The target is a tail fiber assembly protein from Enterobacterales, possibly a single domain of it.

Target sequence: MMKYLYVNNLAYPYELKSLYVEKGEWPEEKGVDIDEVIFREYFYDTPPEGKYRCVGEDGLPAWVDIPPPTREEQIG

Starting antibody Fv, numbered sequentially along each chain: VH: QVQLVQSGAEVKKPGASVKVSCKASGYTLRYYYIHWVRQAPGQGLEWMGYINLQNGNTKYNEKFKGKATMTSDTSASTAYMELSSLRSDDTAVYYCARPRLGYQYGLAYWGQGTTVTVSS VL: DIVMTQSPSTLSASVGDRVTITCKASQSILFFLAWYQQKPGKAPKLLISDASRLQSGVPSRFSGSGSGTEFTLTISSLQPDDFATYFCQQNVFLPQTFGQGTKLEIK

The predicted pose of the binder on its target:
């Protein structure tokens, strides 16, 4: 069962869709529907070590390696 | 450890502008949303908006549109918030904050706050 | 805007007490609710996200529960370090909104 609209790396619960629509805030962009299992992995559970969530090539969430900090970022 | 370090306290007269900075250390900010939250003296917390550092897109609380302008400089790992046309009721502590990397919700990291005082 | 209403506004308690703070949302926010602790002169500290997800480094005496429109923060045995102001926040609708706060004081 698809419970969320995933667009722009954000998840919008269909259960609250009518409230979003009332406010004019339901996304108009194309997105993909995701189920509770995908939502739990990418938005609730702790990310895999060294990873962060991005939009994958298929429009679904994907884990991507966090790049190491540059020397300038390490200095701070 | 990840730190958000904000610019120092400011005292301004009505009508002036102020630009508060929020610098991250230890990683690239471009993969995060930076939120701004204000707290007037003796008051609660008020969400002002966020900026997506990957693309510069912003969302503002309507209350602060026209008052606040959020920008960023990803090469400097710094987010900014400018407040214009200051009034005495803009006196508050202004925080930057962000969720933990890979999360959408819950502001896990906060700057120390920047006190802006607007007085005649 | 979603109004978040906390009760009580002020709570007096003694070390060792079990305390409960409630937060009500004016519309369903499912489980998208966070709790913060704030001490004077300091930034807020995230305690709980997603209604019940305890944050790393937060003592296990803190717990959160609820969904929909009603949520609770419970401290099972109050410690001296816990006297602070507590805020709830919904973060699923824009603008995100905080409750007005609950000040937890020494009795």
């Amino acid at each position: 069962m698809m419970k969320y609209l995933y667009v722009n790396n954000l998840a919008y619960p269909y259960e609250l869709k009518s409230l979003y629509v009332e406010k004019g805030e339901w996304p108009e962009e194309k997105g993909v529907d995701i189920d509770e299992v995908i939502f739990r992995e990418y938005f609730y559970d702790t990310p895999p070590e060294g990873k962060y969530r991005c939009v994958g090539e298929d429009g679904l969430p994907a884990w991507v390696d966090i790049p190491p900090p540059t020397r300038e970022e390490q200095i701070g | 450890q990840v730190q958000l370090v904000q610019s120092g306290a400011e005292v301004k007269k009505p009508g002036a502008s102020v630009k508060v900075s929020c610098k991250a250390s230890g990683y690239t900010l471009r993969y995060y949303y930076i939120h701004w939250v204000r707290q007037a003296p003796g008051q609660g917390l008020e969400w002002m908006g966020y900026i997506n550092l990957q693309n510069g897109n912003t969302k503002y609380n309507e209350k602060f549109k026209g008052k606040a302008t959020m920008t960023s400089d990803t090469s400097a790992s710094t987010a900014y918030m400018e407040l214009s046309s200051l009034r005495s009721d803009d006196t508050a502590v202004y925080y930057c904050a962000r969720p933990r990397l890979g999360y959408q919700y819950g502001l896990a990291y906060w700057g120390q706050g920047t006190t802006v005082t607007v007085s005649s | 805007d979603i109004v978040m209403t906390q009760s009580p506004s002020t709570l007096s308690a003694s070390v060792g007490d079990r305390v409960t703070i409630t937060c009500k949302a004016s519309q369903s926010i499912l489980f998208f609710l966070a709790w913060y602790q704030q001490k004077p002169g300091k930034a807020p500290k995230l305690l709980i996200s997603d209604a019940s997800r305890l944050q790393s480094g937060v003592p296990s005496r803190f717990s959160g529960s609820g969904s929909g429109t009603e949520f609770t923060l419970t401290i099972s045995s109050l410690q001296p370090d816990d006297f602070a102001t507590y805020f709830c926040q919904q973060n699923v609708f824009l603008p995100q909104t905080f409750g007005q706060g609950t000040k937890l004081e020494i009795k």

Every structure and outcome here comes from computation, and none has been measured in an assay.

## Round 1: heavy Y105G

Carrying heavy Y105G in CDR-H3, the modelled complex appears more stable than the starting one, and this becomes the parent sequence. The tyrosine only grazes target A11, and glycine makes no lasting contact. Elsewhere, heavy S77 settles against target E73 while heavy L101 leaves target Y52. Removing an underused ring may let the loop sit more comfortably.

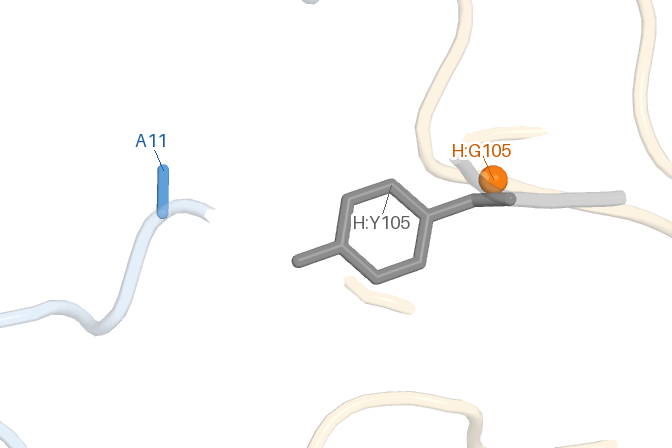
Heavy Y105G beside target A11, with the old side chain gray, the new one orange and target residues blue. Each close-up shows one of several predicted models, with close polar atoms joined by dashes; a bond that most other predictions lack is treated as absent in the text.

## Round 2: heavy L101T and Y103F

With heavy L101T and Y103F in CDR-H3, the binder is predicted to roughly match the parent sequence, which is kept. Threonine rests against target P47, which leucine only brushes. Phenylalanine trades the tyrosine's glancing contacts with target F43 and R53 for packing against target L10. Together, these closer contacts bring no evident advantage.

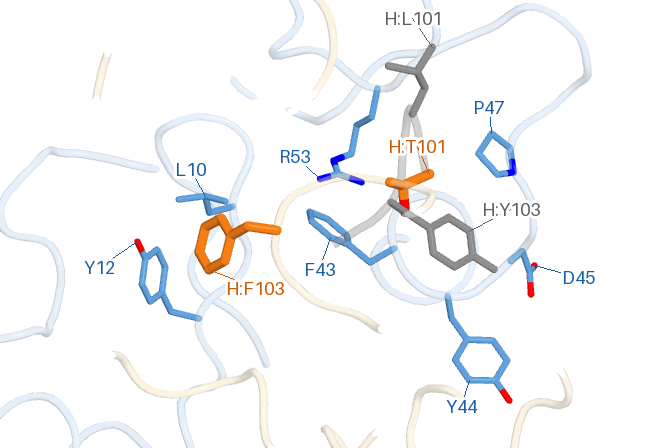
Heavy L101T and Y103F with target L10, F43, P47, R53 and their neighbors.

## Round 3: light S28R and F32N

Taken together, light S28R and F32N in CDR-L1 are predicted to strongly disfavor binding and are dropped. Arginine does more than serine, forming a salt bridge with target E15 and leaning on target L16. Asparagine, however, gives up the ring's contacts with target P13 and F39, and light R53 loses its hydrogen bond to target T46. The lost hydrophobic packing probably outweighs the new charge pair, though the edits are not separated.

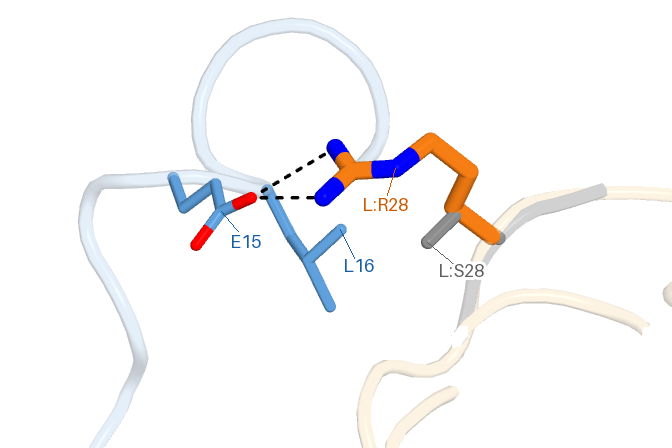
Light S28R with target E15 and L16.

## Round 4: light Q27L, I29F and F93W

Carrying light Q27L and I29F in CDR-L1 and F93W in CDR-L3, the modelled complex appears far less stable, so the parent sequence stays. In the parent, light Q27 lies against target L19, light I29 skims target L16, and light F93 nestles among target L16, L19, Y20 and K23. The variant cannot be placed reliably. Larger rings may crowd this patch, but no single edit can be blamed.

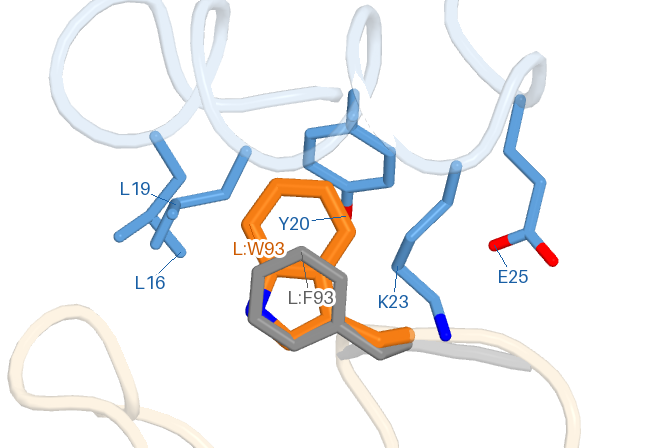
Light F93W, overlaid on the parent's pose, with target L16, L19, Y20, K23 and E25.

## Round 5: light R53W

With light R53W in CDR-L2, the binder is predicted to fall far short of the parent sequence and is discarded. The arginine hydrogen-bonds to target T46 and the backbone of target Y44, while lying along target Y44 and D45. With tryptophan, no dependable binding mode emerges. A rigid indole presumably cannot reproduce arginine's reach and multiple hydrogen-bond donors.

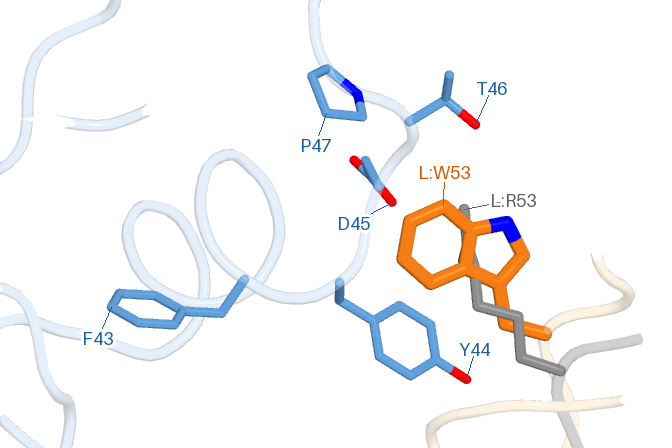
Light R53W with target F43 through P47.

## Round 6: light F93Y and L94Y

As a pair, light F93Y and L94Y in CDR-L3 are expected to weaken binding greatly, and neither is kept. Light Y93 retains target L19, Y20 and K23 and adds a hydrogen bond to the target L19 backbone, but loses target L16. Light Y94, like the leucine, makes only marginal contact. Light D1 gains a salt bridge with target K23 and heavy L101 regains target Y52, while light F32 leaves target P13 and heavy S77 leaves target E73. The new polar bonds seem a poor exchange for disturbed hydrophobic packing.

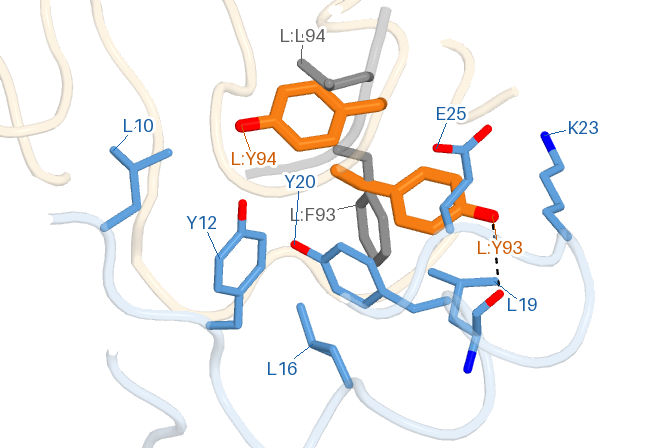
Light F93Y and L94Y with target L16, L19, Y20, K23, E25 and their neighbors.

## Round 7: heavy Y103V, light V92L

Carrying heavy Y103V in CDR-H3 and light V92L in CDR-L3, the complex is computed to be far less stable, and both edits are dropped. In the parent, heavy Y103 merely brushes target F43 and R53, whereas light V92 fits against target P13 and L16 and hydrogen-bonds through its backbone to target Y20. The variant's placement is uncertain. The more engaged valine site is the likelier cause, though this pair cannot establish that.

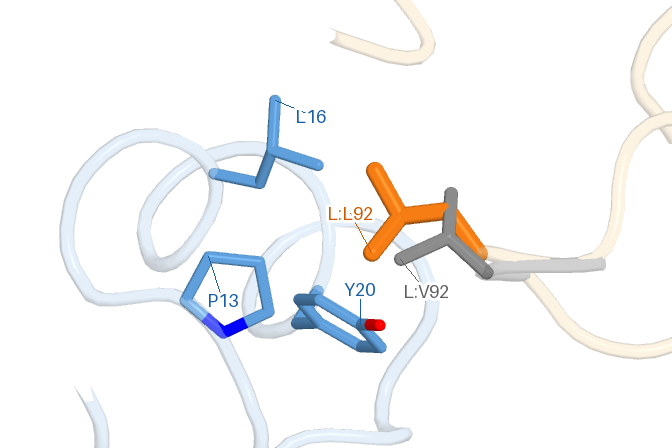
Light V92L, overlaid on the parent's pose, with target P13, L16 and Y20.

## Round 8: heavy Y103W, light F31S and V92E

With heavy Y103W and light F31S and V92E in place, the binder is predicted to badly underperform the parent sequence, which stands. No trustworthy pose results, so only the old contacts offer clues. Serine removes the CDR-L1 ring that meets target F39, glutamate brings charge to nonpolar target P13 and L16, and tryptophan enlarges a lightly engaged side chain. Any of these could contribute.

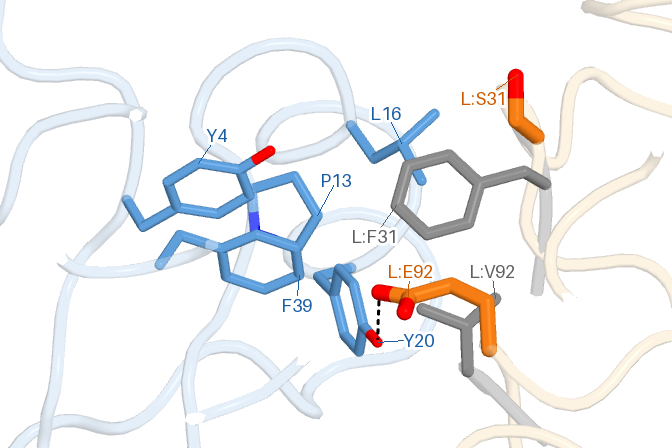
Light V92E and F31S with target Y4, P13, L16, Y20 and F39.

## Round 9: light V92F

Taken on its own, light V92F is predicted to strongly disfavor binding and is rejected. The valine's fit against target P13, L16 and Y20 gives way to an unsettled complex. Phenylalanine, leucine and glutamate are all larger than valine and lack its beta branch, which suggests a snug site where hydrophobicity alone is insufficient.

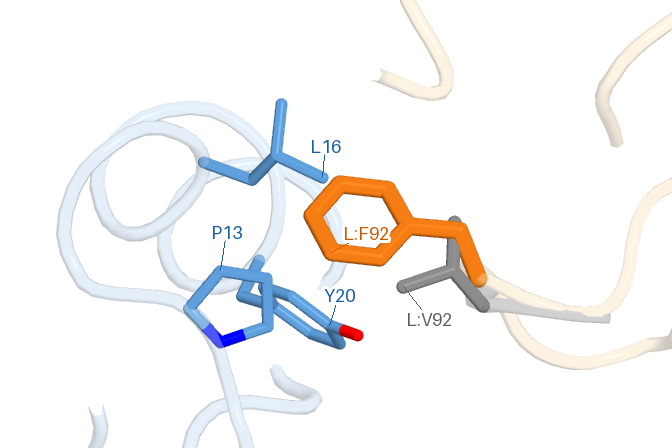
Light V92F, overlaid on the parent's pose, with target P13, L16 and Y20.

## Round 10: heavy Y33R and L101K, light F32P

Carrying heavy Y33R in CDR-H1, heavy L101K and light F32P, the modelled complex appears much less stable, so the parent sequence continues. In the parent, heavy Y33 contacts target L10 and hydrogen-bonds to the target N8 backbone, heavy L101 grazes target P47, and light F32 covers target P13 and F39. The variant has no convincing placement. Proline removes that light-chain ring and may distort CDR-L1, while lysine could be repelled by nearby target R53.

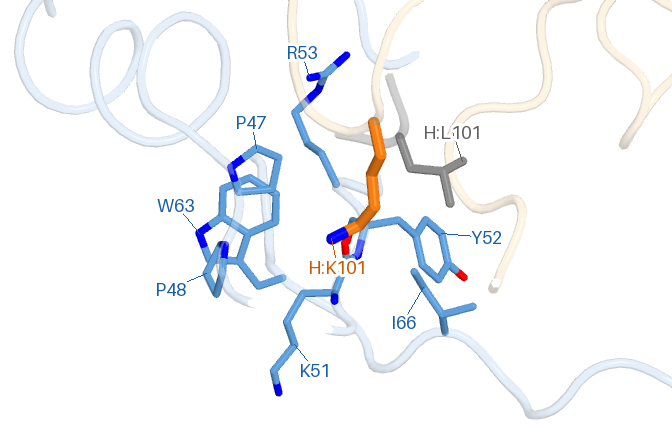
Heavy L101K, overlaid on the parent's pose, with target P47, K51, Y52, R53 and their neighbors.

## Round 11: heavy L101D

With heavy L101D in place, the binder is predicted to perform about as well as the parent sequence, which is retained. Aspartate sits more closely against target P47, and heavy R100 gains a hydrogen bond to the target D45 backbone. In exchange, heavy Y33 and S77 lose packing against target L10 and E73 respectively, and light R53 loses its bond to target T46. As the threonine variant also suggests, this position seems not to require leucine.

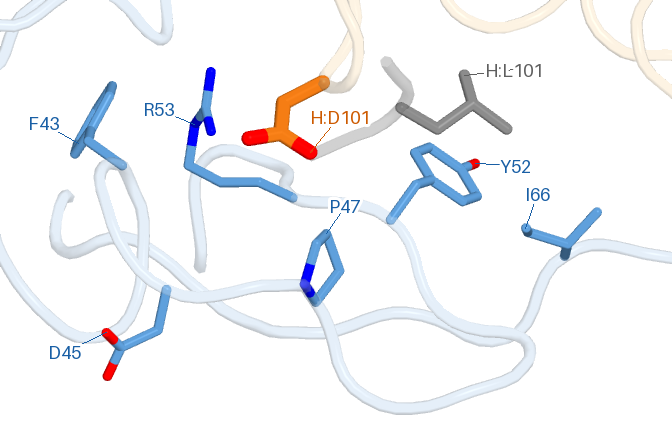
Heavy L101D with target F43, D45, P47, Y52, R53 and I66.

## Round 12: heavy N52D and N57I

Taken together, heavy N52D and N57I in CDR-H2 are predicted to favor binding, and both enter the parent sequence. Neither position touches the target consistently, before or after, so the contacts do not explain the gain.

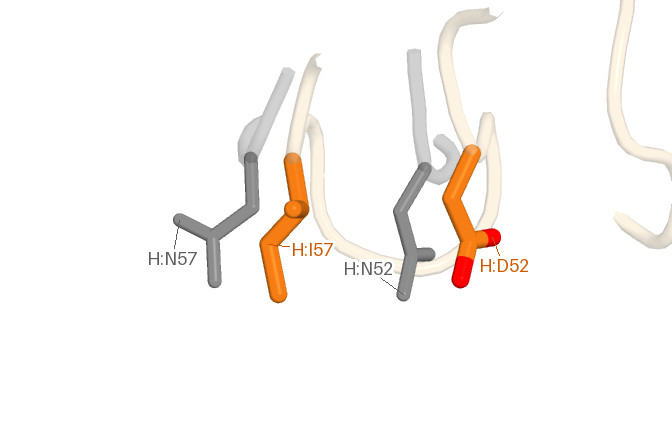
Heavy N52D and N57I, with no target residue near enough to draw.

## Round 13: heavy L53S, light Q96E

Carrying heavy L53S in CDR-H2 and light Q96E in CDR-L3, the modelled complex appears about as stable as with the parent sequence, which stays unchanged. Neither the old nor the new residues engage the target steadily. Heavy Y31 picks up target I66 while heavy Q104 loses its hydrogen bond to the target A11 backbone, changes that may cancel.

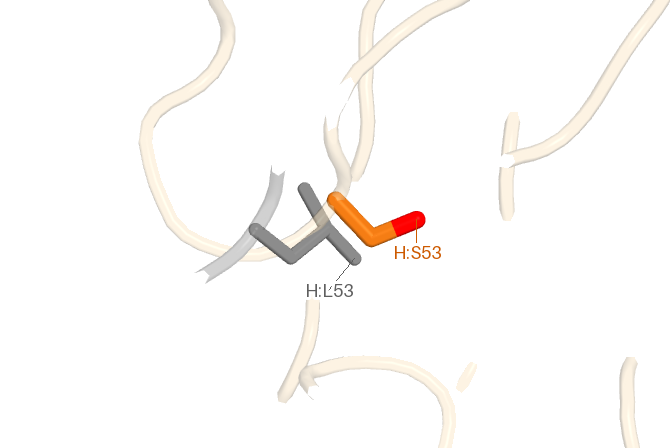
Heavy L53S, with no target residue within drawing range.

## Round 14: heavy G102Y, light F93Y

With heavy G102Y in CDR-H3 and light F93Y in place, the binder is expected to trail the parent sequence by a wide margin and is set aside. In the parent, the glycine backbone hydrogen-bonds to target R53, and light F93 meets target L16, L19, Y20 and K23. The variant's geometry is unreliable. A ring replacing glycine may crowd the loop, but light F93Y also accompanies the large loss in round 6 and could be responsible.

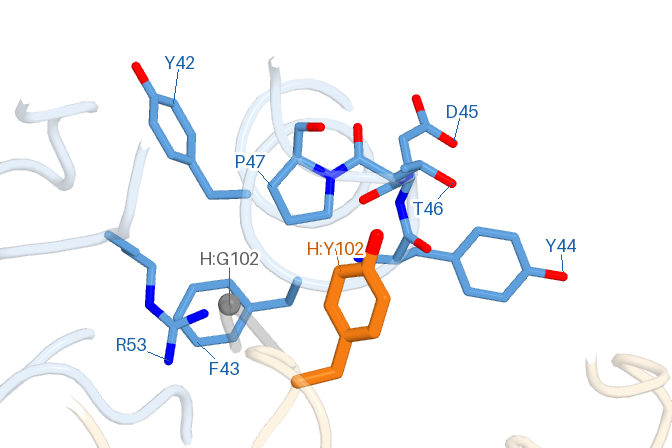
Heavy G102Y, overlaid on the parent's pose, with target Y42 through P47 and R53.

## Round 15: heavy Y33L and G102N, light Q96E

As a group, heavy Y33L and G102N and light Q96E are predicted to favor binding over the parent sequence, and all are kept. Leucine gives up the tyrosine's contact with target L10. Asparagine only skims target N9 and R53, without the glycine's backbone hydrogen bond, and light E96 makes no persistent contact. These contacts do not account for the improvement, and no edit can be credited alone.

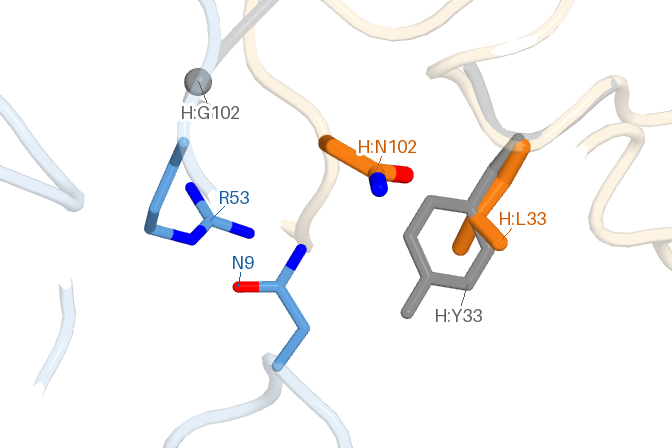
Heavy G102N and Y33L near target N9 and R53, with the old binder overlaid on the new pose.

## The resulting design

The best design comes from round 15 and is predicted to bind far better than the start. It carries heavy Y33L, N52D, N57I, G102N and Y105G, plus light Q96E.

Final sequence: VH: QVQLVQSGAEVKKPGASVKVSCKASGYTLRYYLIHWVRQAPGQGLEWMGYIDLQNGITKYNEKFKGKATMTSDTSASTAYMELSSLRSDDTAVYYCARPRLNYQGGLAYWGQGTTVTVSS VL: DIVMTQSPSTLSASVGDRVTITCKASQSILFFLAWYQQKPGKAPKLLISDASRLQSGVPSRFSGSGSGTEFTLTISSLQPDDFATYFCQQNVFLPETFGQGTKLEIK

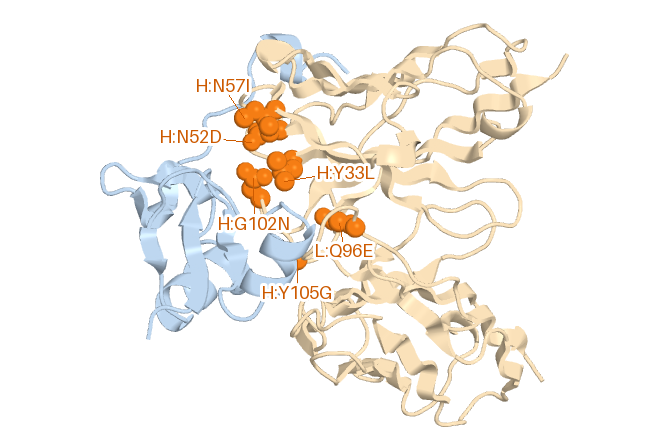
The whole final complex, with the target pale blue, the binder pale orange and side chains that differ from the start as orange spheres.

## What this target wants

The predictions favor preserving the light chain's hydrophobic fit: a compact valine at light 92 against target P13 and L16, phenylalanine at light 93 among target L16, L19, Y20 and K23, and aromatic rings at light 31 and 32 against target F39. They also favor arginine at light 53, hydrogen-bonding to target Y44 and T46. Single edits support light V92 and R53, while evidence for the rings comes from combinations.

In the confidently modelled final complex, heavy Y31 meets target Y52 and P67, heavy L101 meets target F43 and P47, and heavy Y103 meets target L10. Heavy G26, T28 and framework S77 hydrogen-bond to target E73, though no edit tests them.

The heavy loops offer the most room for change. The predictions favor glycine at heavy 105, tolerate threonine or aspartate at heavy 101, and improve with edits whose new residues make little direct contact. They argue against enlarging light V92, replacing light R53 with a bulky aromatic, or trading the light chain's aromatic packing for extra polar bonds.